# Minibinder variants against a Pseudomonas DUF7683 protein

The target was a DUF7683 domain-containing protein from Pseudomonas.

Target sequence: MKHVIEVFDRQTEDLLLTVDVPASRRKALRALMNWQQPDDEFDGHDLSSEQVKVLEDWTGKSLLGANNVVQLVCTE

Starting binder: SRRVTLFVPVPAPNADADVLVVDAEDDRPILERVLRANSSGRLVFEVPAVPEAVRVFTRQLVGGREEEREMKYRLMR

Predicted complex (target, then binder):
Amino acid sequence: MKHVIEVFDRQTEDLLLTVDVPASRRKALRALMNWQQPDDEFDGHDLSSEQVKVLEDWTGKSLLGANNVVQLVCTE
Amino acid sequence: SRRVTLFVPVPAPNADADVLVVDAEDDRPILERVLRANSSGRLVFEVPAVPEAVRVFTRQLVGGREEEREMKYRLMR
């Protein structure tokens, strides 16, 4: 199971960046997302700016931007 | 009211796909369209952020075979 952060340009709709959430952060990710059900972690999520700021800290990548759309998805 | 843009992957970029979006709680239809996937292989569309989650069904003809997918997205309100 792998969680991936996807960053898109809102205007061009291009995929700008994909970043893996480190496996070491899986428990922290569950807390960040406040998942209530076991299967919630498999869903796609649009992310709040607050959530994105935490993910920037974990990954060291610039994700937040006025023209960015950021999604969290689960892949196998 | 608030709207959320979703980027939903499909098998083939730069090609049409059928999309059906329903409220994940009661399967009430929200959107039914034919959309063209962009060069990154994504369908891009807006949905209202009223449902907590939506279920997205896509159908795309790839090499003469129908490829169907289901993805669920939870929406930040």
């Amino acid at each position: 199971m792998k969680h991936v952060i996807e960053v898109f340009d809102r205007q061009t709709e291009d995929l700008l960046l994909t970043v893996d959430v480190p496996a070491s952060r899986r428990k922290a990710l569950r807390a960040l997302m406040n998942w209530q059900q076991p299967d919630d972690e498999f869903d796609g999520h649009d992310l709040s700016s607050e959530q994105v700021k935490v993910l920037e800290d974990w990954t060291g990548k610039s994700l937040l931007g006025a023209n960015n759309v950021v999604q969290l998805v689960c892949t196998e | 009211s608030r709207r959320v843009t979703l980027f939903v992957p499909v098998p083939a970029p730069n090609a049409d796909a059928d999309v059906l979006v329903v409220d994940a709680e009661d399967d009430r239809p929200i959107l039914e369209r034919v959309l063209r996937a962009n060069s990154s292989g994504r369908l891009v569309f807006e949905v209202p952020a009223v449902p907590e989650a939506v279920r997205v069904f896509t159908r795309q003809l790839v090499g003469g075979r129908e490829e169907e997918r289901e993805m669920k997205y939870r929406l930040m309100r």

All structures were predicted, and every outcome reflects a computed assessment of their interfaces rather than a measurement.

## 1. p.Val4Ala + p.Phe7Leu

In binder strand 1, Val4 touched target Asp46, while Phe7 lay against target Phe8, Glu13, Val69 and Gln71. The variant ranked far worse than the starting design. It could not be placed reliably, perhaps because both smaller side chains buried less surface.

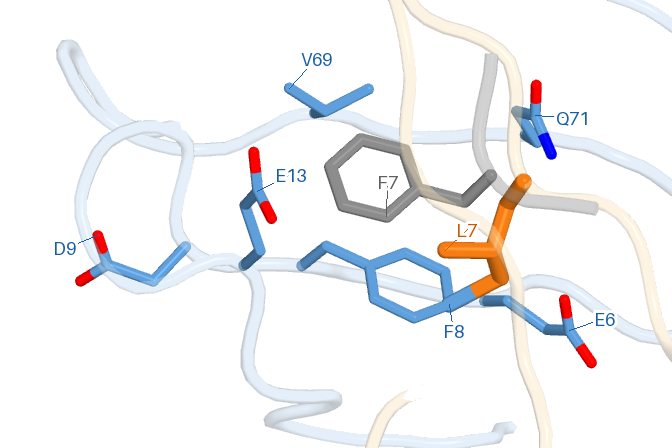
Replacement p.Phe7Leu, old side chain gray and new orange, with target residues including Phe8, Val69 and Gln71 in blue. These views use one predicted model apiece and draw its polar contacts as dashes; the discussion ignores those that don't recur across predictions.

## 2. p.Phe7Trp + p.Arg74Tyr

Binder Phe7 changed along with Arg74 of strand 6, which formed a salt bridge to target Asp40 and touched Asp43 and His45. The predicted effect was strongly negative. No dependable binding mode emerged; crowding at position 7 or a poorly fitting tyrosine could have been responsible.

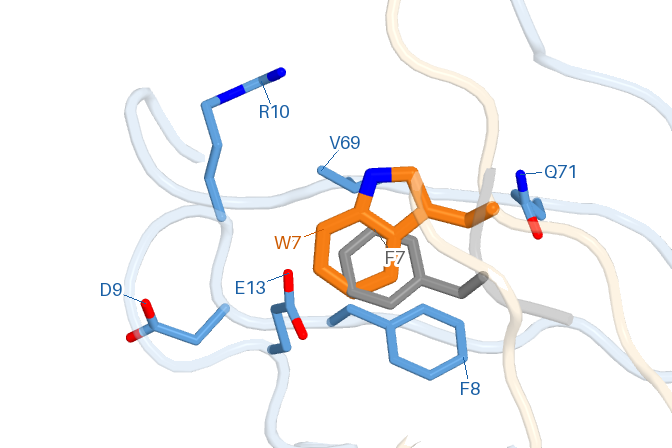
Replacement p.Phe7Trp beside target Phe8, Glu13 and Val69.

## 3. p.Phe7Asp + p.Arg74Asn

The same binder positions, facing target Phe8 and Asp40 respectively, received short polar residues. This was computed to be highly unfavorable. The placement was uncertain, but a carboxylate would plausibly suit neither target Phe8 nor the acidic Glu13 nearby.

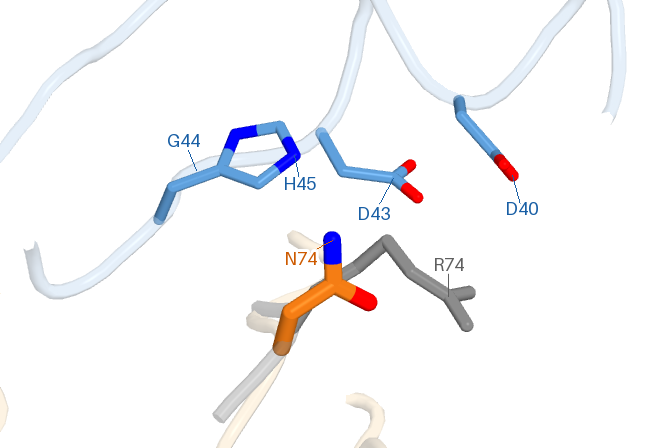
Replacement p.Arg74Asn, overlaid on the earlier pose, near target Asp40 and Asp43.

## 4. p.Arg2Gln + p.Ser39Met

In the binder's loops, Arg2 paired with target Asp46 and Ser39 grazed target Asp14. The variant was expected to be a much weaker binder. Without a trustworthy complex, the loss of a salt bridge could not be separated from the added bulk of methionine.

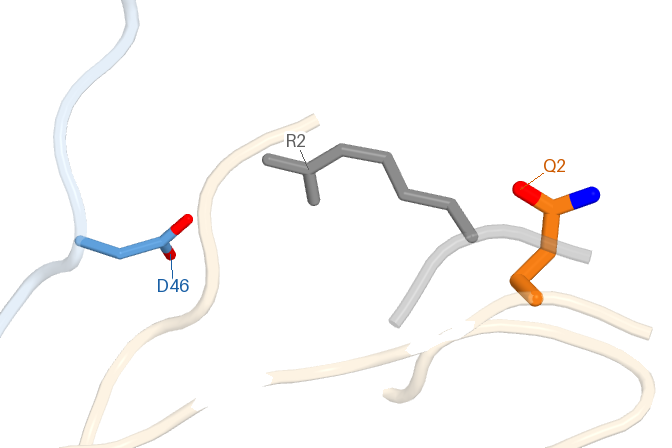
Replacement p.Arg2Gln, overlaid on the earlier pose, near target Asp46.

## 5. p.Arg74Leu

Besides pairing with target Asp40, binder Arg74 made backbone hydrogen bonds to target Gly44 and Asp46. Leucine ranked worse. It kept the backbone bonds and touched target Asp40 and His45, but lost the salt bridge and the Asp43 contact, suggesting that this acidic patch preferred a polar partner.

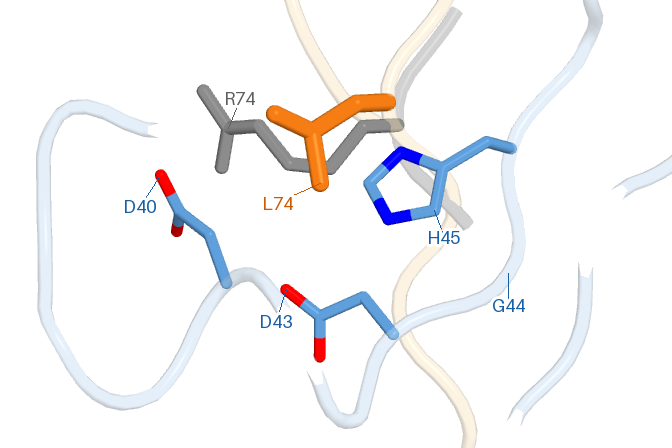
Replacement p.Arg74Leu against target Asp40, Asp43 and His45.

## 6. p.Val44Lys

Val44, in binder strand 4, rested on target Glu13. The replacement was computed to be favorable, and this variant became the current lead. Lysine retained that contact and reached target Arg10, hydrogen bonding to its backbone, while binder Thr5 gained contact with target Val69. The longer side chain probably covered this surface better.

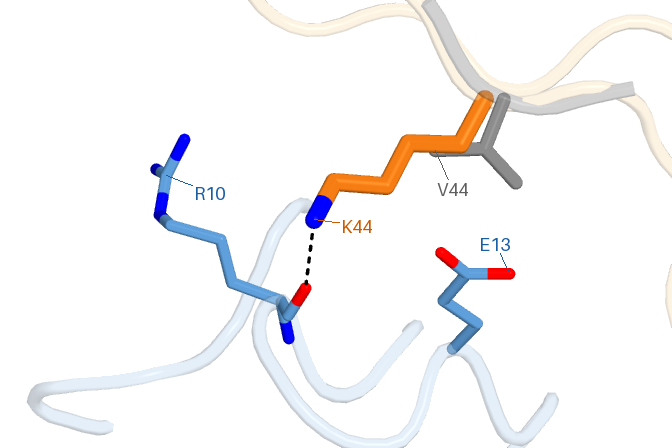
Replacement p.Val44Lys with target Arg10 and Glu13.

## 7. p.Tyr73Trp + p.Met76Asn

Tyr73 in binder strand 6 touched target Gly44, and loop residue Met76 met target Asp46 through packing and a backbone hydrogen bond. The predicted effect was positive, and both replacements were carried forward.

Tryptophan extended to target Gln71 and Val73. Asparagine held Asp46 and touched target Leu47 and Ser48, as methionine had in the starting design. Binder Lys72 lost its salt bridge to target Asp43. The larger ring may have supplied the gain, although neither replacement was tested alone.

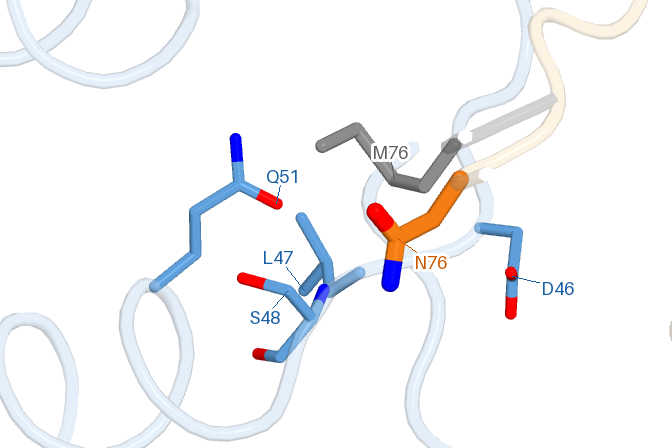
Replacement p.Met76Asn beside target Asp46, Leu47 and Ser48.

## 8. p.Thr5Val

Thr5, in binder strand 1, hydrogen bonded to target Arg10 and touched Val69. The variant ranked level with the current lead and was not kept. Similarly sized valine contacted both residues without the hydrogen bond, which therefore seemed dispensable.

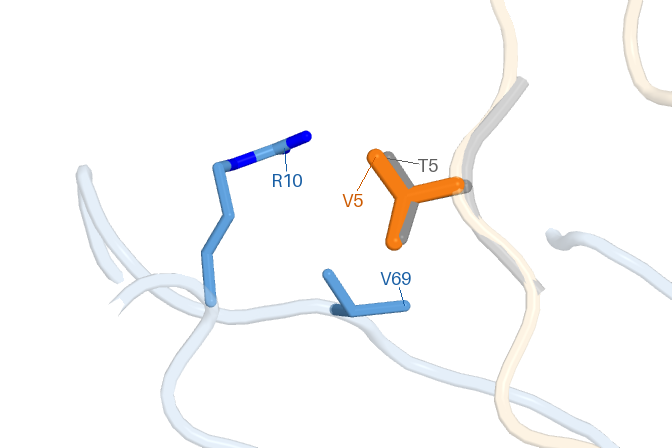
Replacement p.Thr5Val with target Arg10 and Val69.

## 9. p.Met71Ala + p.Arg74Lys

In binder strand 6, Met71 only brushed target Phe42, Asp43, Gly44 and Val73, while Arg74 paired with target Asp40. The predicted effect was neutral, leaving the current lead in place. Alanine made no persistent contact, and lysine formed salt bridges to target Asp40 and Asp43, apparently an adequate substitute for arginine.

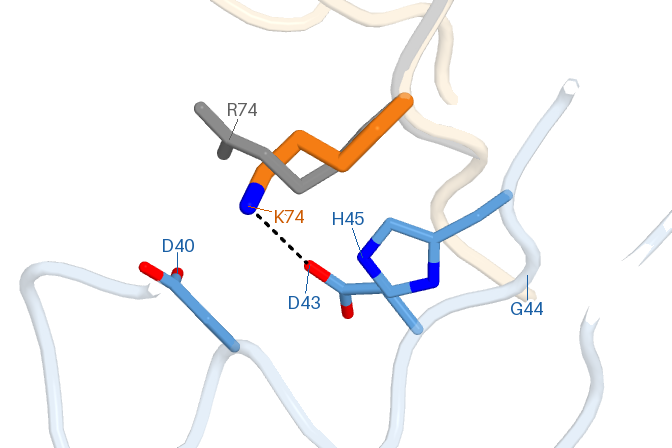
Replacement p.Arg74Lys near target Asp40 and Asp43.

## 10. p.Arg74Lys

Here binder Arg74, the partner of target Asp40, changed alone. The ranking was essentially unchanged, and arginine stayed. Lysine again bridged both target aspartates, so an extra ion pair seemed to add little, and binder Met71 had probably mattered little in the previous variant.

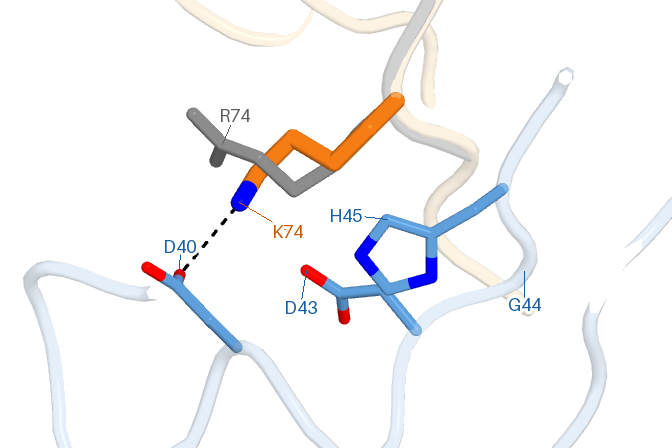
Replacement p.Arg74Lys with target Asp40, Asp43 and His45.

## 11. p.Lys44Met

Binder Lys44 bonded to the backbone of target Arg10 and could form a salt bridge with Glu13. Methionine was computed to be about equivalent and was not adopted. It kept only the packing against Glu13, suggesting that lysine's advantage over valine owed more to length than to charge.

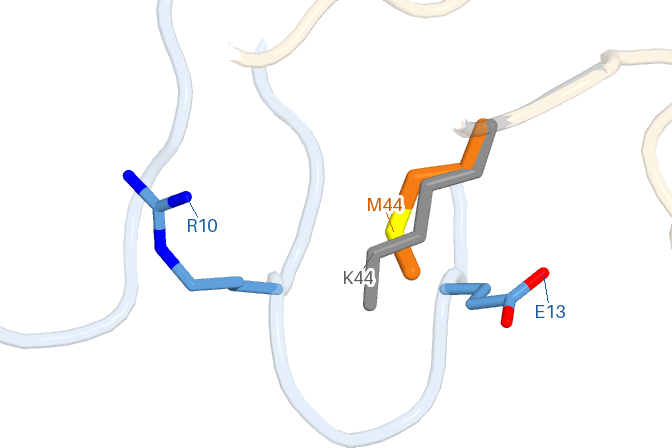
Replacement p.Lys44Met beside target Arg10 and Glu13.

## 12. p.Lys72Ser + p.Asn76Asp

Lys72 in binder strand 6 touched target Asp43 and paired with the Gly44 backbone; binder Asn76 lay along target Asp46, Leu47 and Ser48. The variant ranked about the same and was set aside. These contacts all survived, even with the new aspartate near target Asp46, so both positions probably worked largely through their backbones.

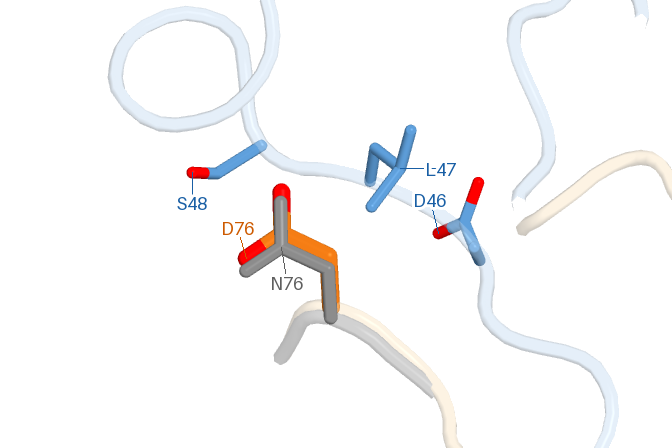
Replacement p.Asn76Asp near target Asp46, Leu47 and Ser48.

## 13. p.Lys72Leu + p.Arg74Tyr

Binder Lys72 and Arg74 both touched target Asp43, with the arginine also bridging to Asp40. The variant was expected to be a weaker binder. Backbone pairing persisted, and tyrosine exchanged the salt bridge for a hydrogen bond. Since position 72 had tolerated serine, tyrosine was the likelier cause, though leucine could not be excluded.

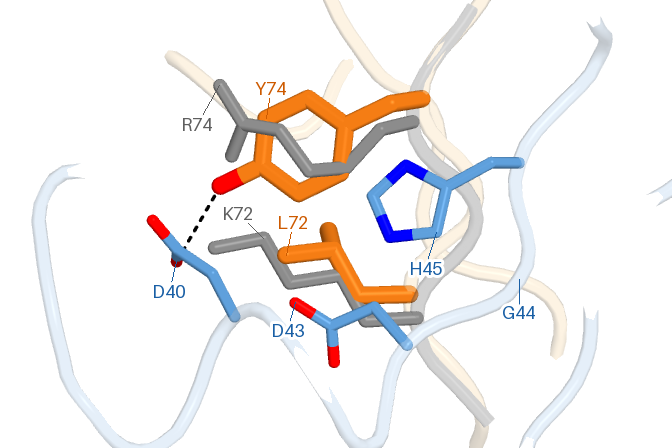
Replacements p.Lys72Leu + p.Arg74Tyr with target Asp40, Asp43 and Gly44.

## 14. p.Trp73Phe + p.Asn76His

Binder Trp73 covered target Gly44, Gln71 and Val73, and binder Asn76 adjoined target Asp46. Little change was predicted, and neither replacement was retained. Phenylalanine traded target Val73 for His45, while histidine added a hydrogen bond to Asp46. Binder Asn38 gained packing against target Glu13, and binder Lys72 regained its salt bridge. Small gains and losses may have cancelled.

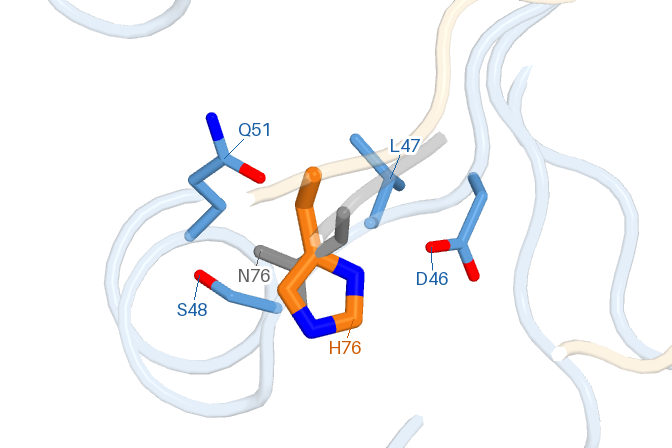
Replacement p.Asn76His beside target Asp46, Leu47 and Ser48.

## 15. p.Val4Leu

Val4 of binder strand 1 sat against target Asp46. Leucine ranked alongside the current lead, which stood. It made only glancing contact with Asp46, implying that close packing here contributed little.

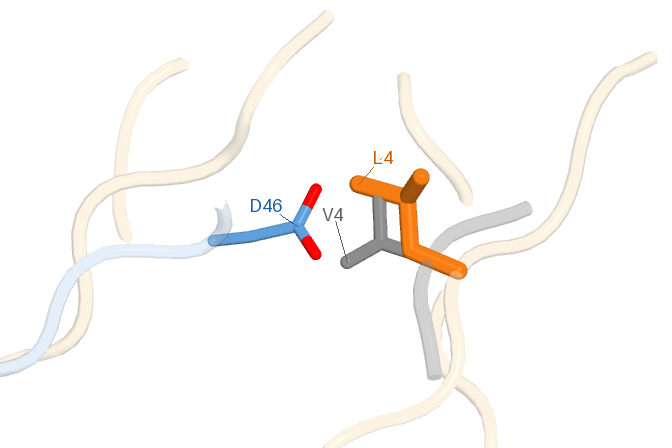
Replacement p.Val4Leu next to target Asp46.

## 16. p.Met71Gln + p.Arg74His

Binder Met71 skimmed the surface around target Phe42, while Arg74 engaged target Asp40, Asp43 and His45. The pair ranked better and joined the current lead.

Glutamine had no lasting contact. Histidine nestled against Asp40, Asp43 and His45, hydrogen bonded to Asp43 and preserved the backbone pairing. A compact polar ring may have fitted well enough to make a salt bridge unnecessary, although a contribution from glutamine remained possible.

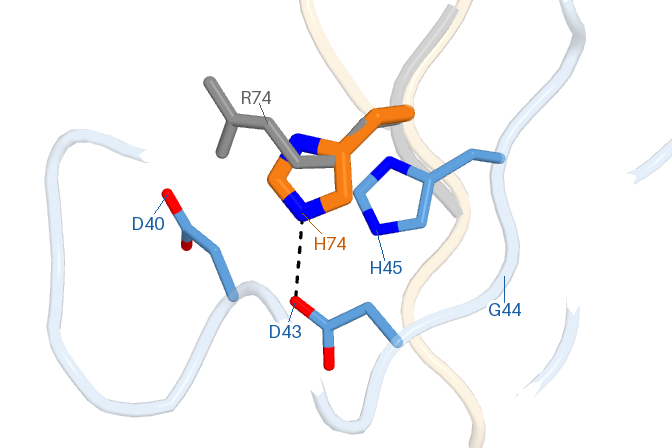
Replacement p.Arg74His among target Asp40, Asp43 and His45.

## 17. p.Asn38Ser + p.Arg42Glu

Asn38 in binder strand 3 hydrogen bonded to the backbone of target Glu13; Arg42 in strand 4 paired with target Glu6 and touched Phe8. The predicted effect was negative. Serine lost contact, glutamate kept only Phe8, and binder His74 lost its packing against target Asp40. Reversing the charge near Glu6 was a plausible cost, as was the missing hydrogen bond.

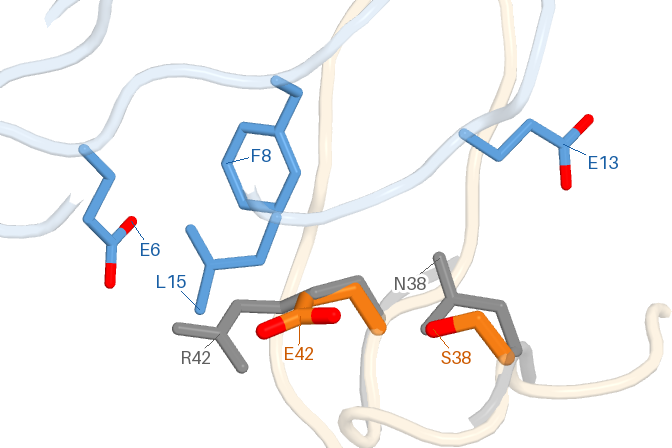
Replacements p.Asn38Ser + p.Arg42Glu with target Glu6, Phe8 and Glu13.

## 18. p.Phe7Leu + p.Asn38Phe

Binder Phe7 sat among target Phe8, Glu13 and Val69, and binder Asn38 bonded to that glutamate's backbone. The variant ranked far worse. The binder shifted, leaving leucine grazing target Glu6 and the new phenylalanine without a steady partner. Binder Val4 and Thr5 lost their earlier contacts, while new ones appeared, including a salt bridge from binder Arg3 to target Glu13. The ring at position 7 may have helped fix the binder's orientation.

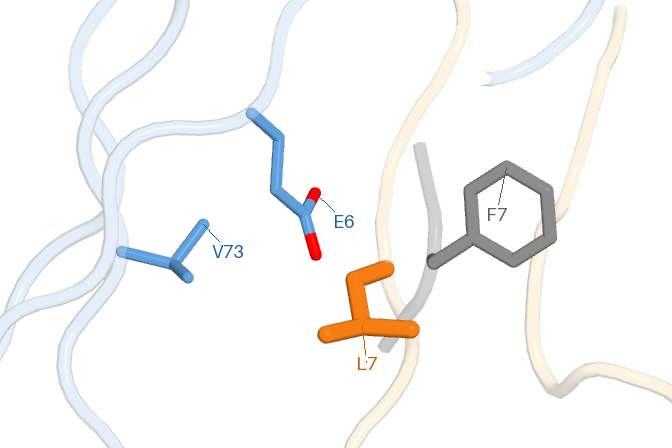
Replacement p.Phe7Leu, with the old binder overlaid on the new pose, near target Glu6 and Val73.

## 19. p.Thr5Trp + p.Leu75Tyr

Binder Thr5 contacted target Arg10 and Val69, while loop residue Leu75 scarcely reached target Asp46. The pair was computed to be strongly unfavorable. Tryptophan touched only Arg10, and tyrosine remained peripheral. Binder His74 lost its packing against target Asp40, and binder Asn76 lost its hold on target Asp46, suggesting that the added bulk disturbed the wider interface.

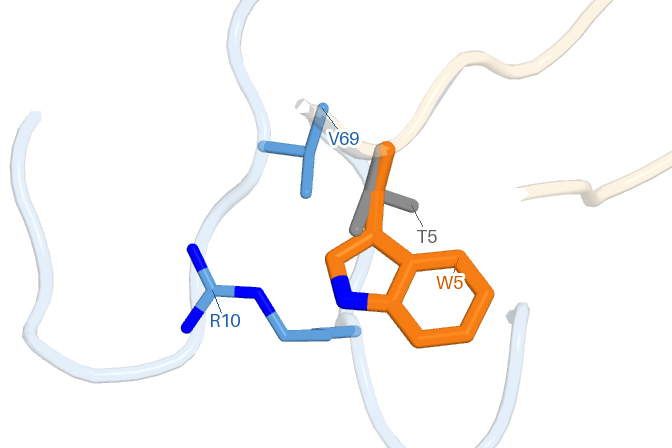
Replacement p.Thr5Trp beside target Arg10 and Val69.

## What the predictions favored

Variant 16 was the best design and ranked far better than the start. It carried p.Val44Lys + p.Met71Gln + p.Tyr73Trp + p.Arg74His + p.Met76Asn.

Final binder: SRRVTLFVPVPAPNADADVLVVDAEDDRPILERVLRANSSGRLKFEVPAVPEAVRVFTRQLVGGREEEREQKWHLNR

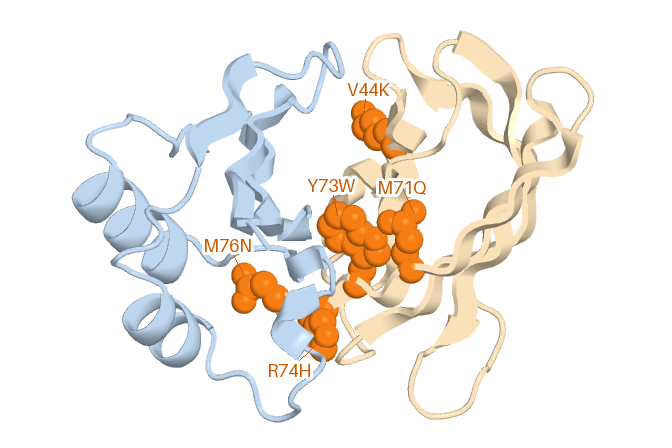
The final complex, target pale blue and binder pale orange, with side chains that differ from the start as orange spheres.

The predictions favored backbone bonding from binder positions 72, 74 and 76 to target Gly44 and Asp46. Along that stretch, they supported an aromatic residue at 73 and histidine, arginine or lysine at 74, facing the target's aspartates; 72 and 76 were more permissive. Around target Phe8 and Glu13, they favored binder Phe7, a small residue at 5, Asn38 together with Arg42, and a long side chain at 44.

They argued against leucine at binder position 74. From paired replacements only, they also discouraged tyrosine there, replacing Phe7, an acid at 42, added bulk at 5 and 75, and changing Arg2 together with Ser39.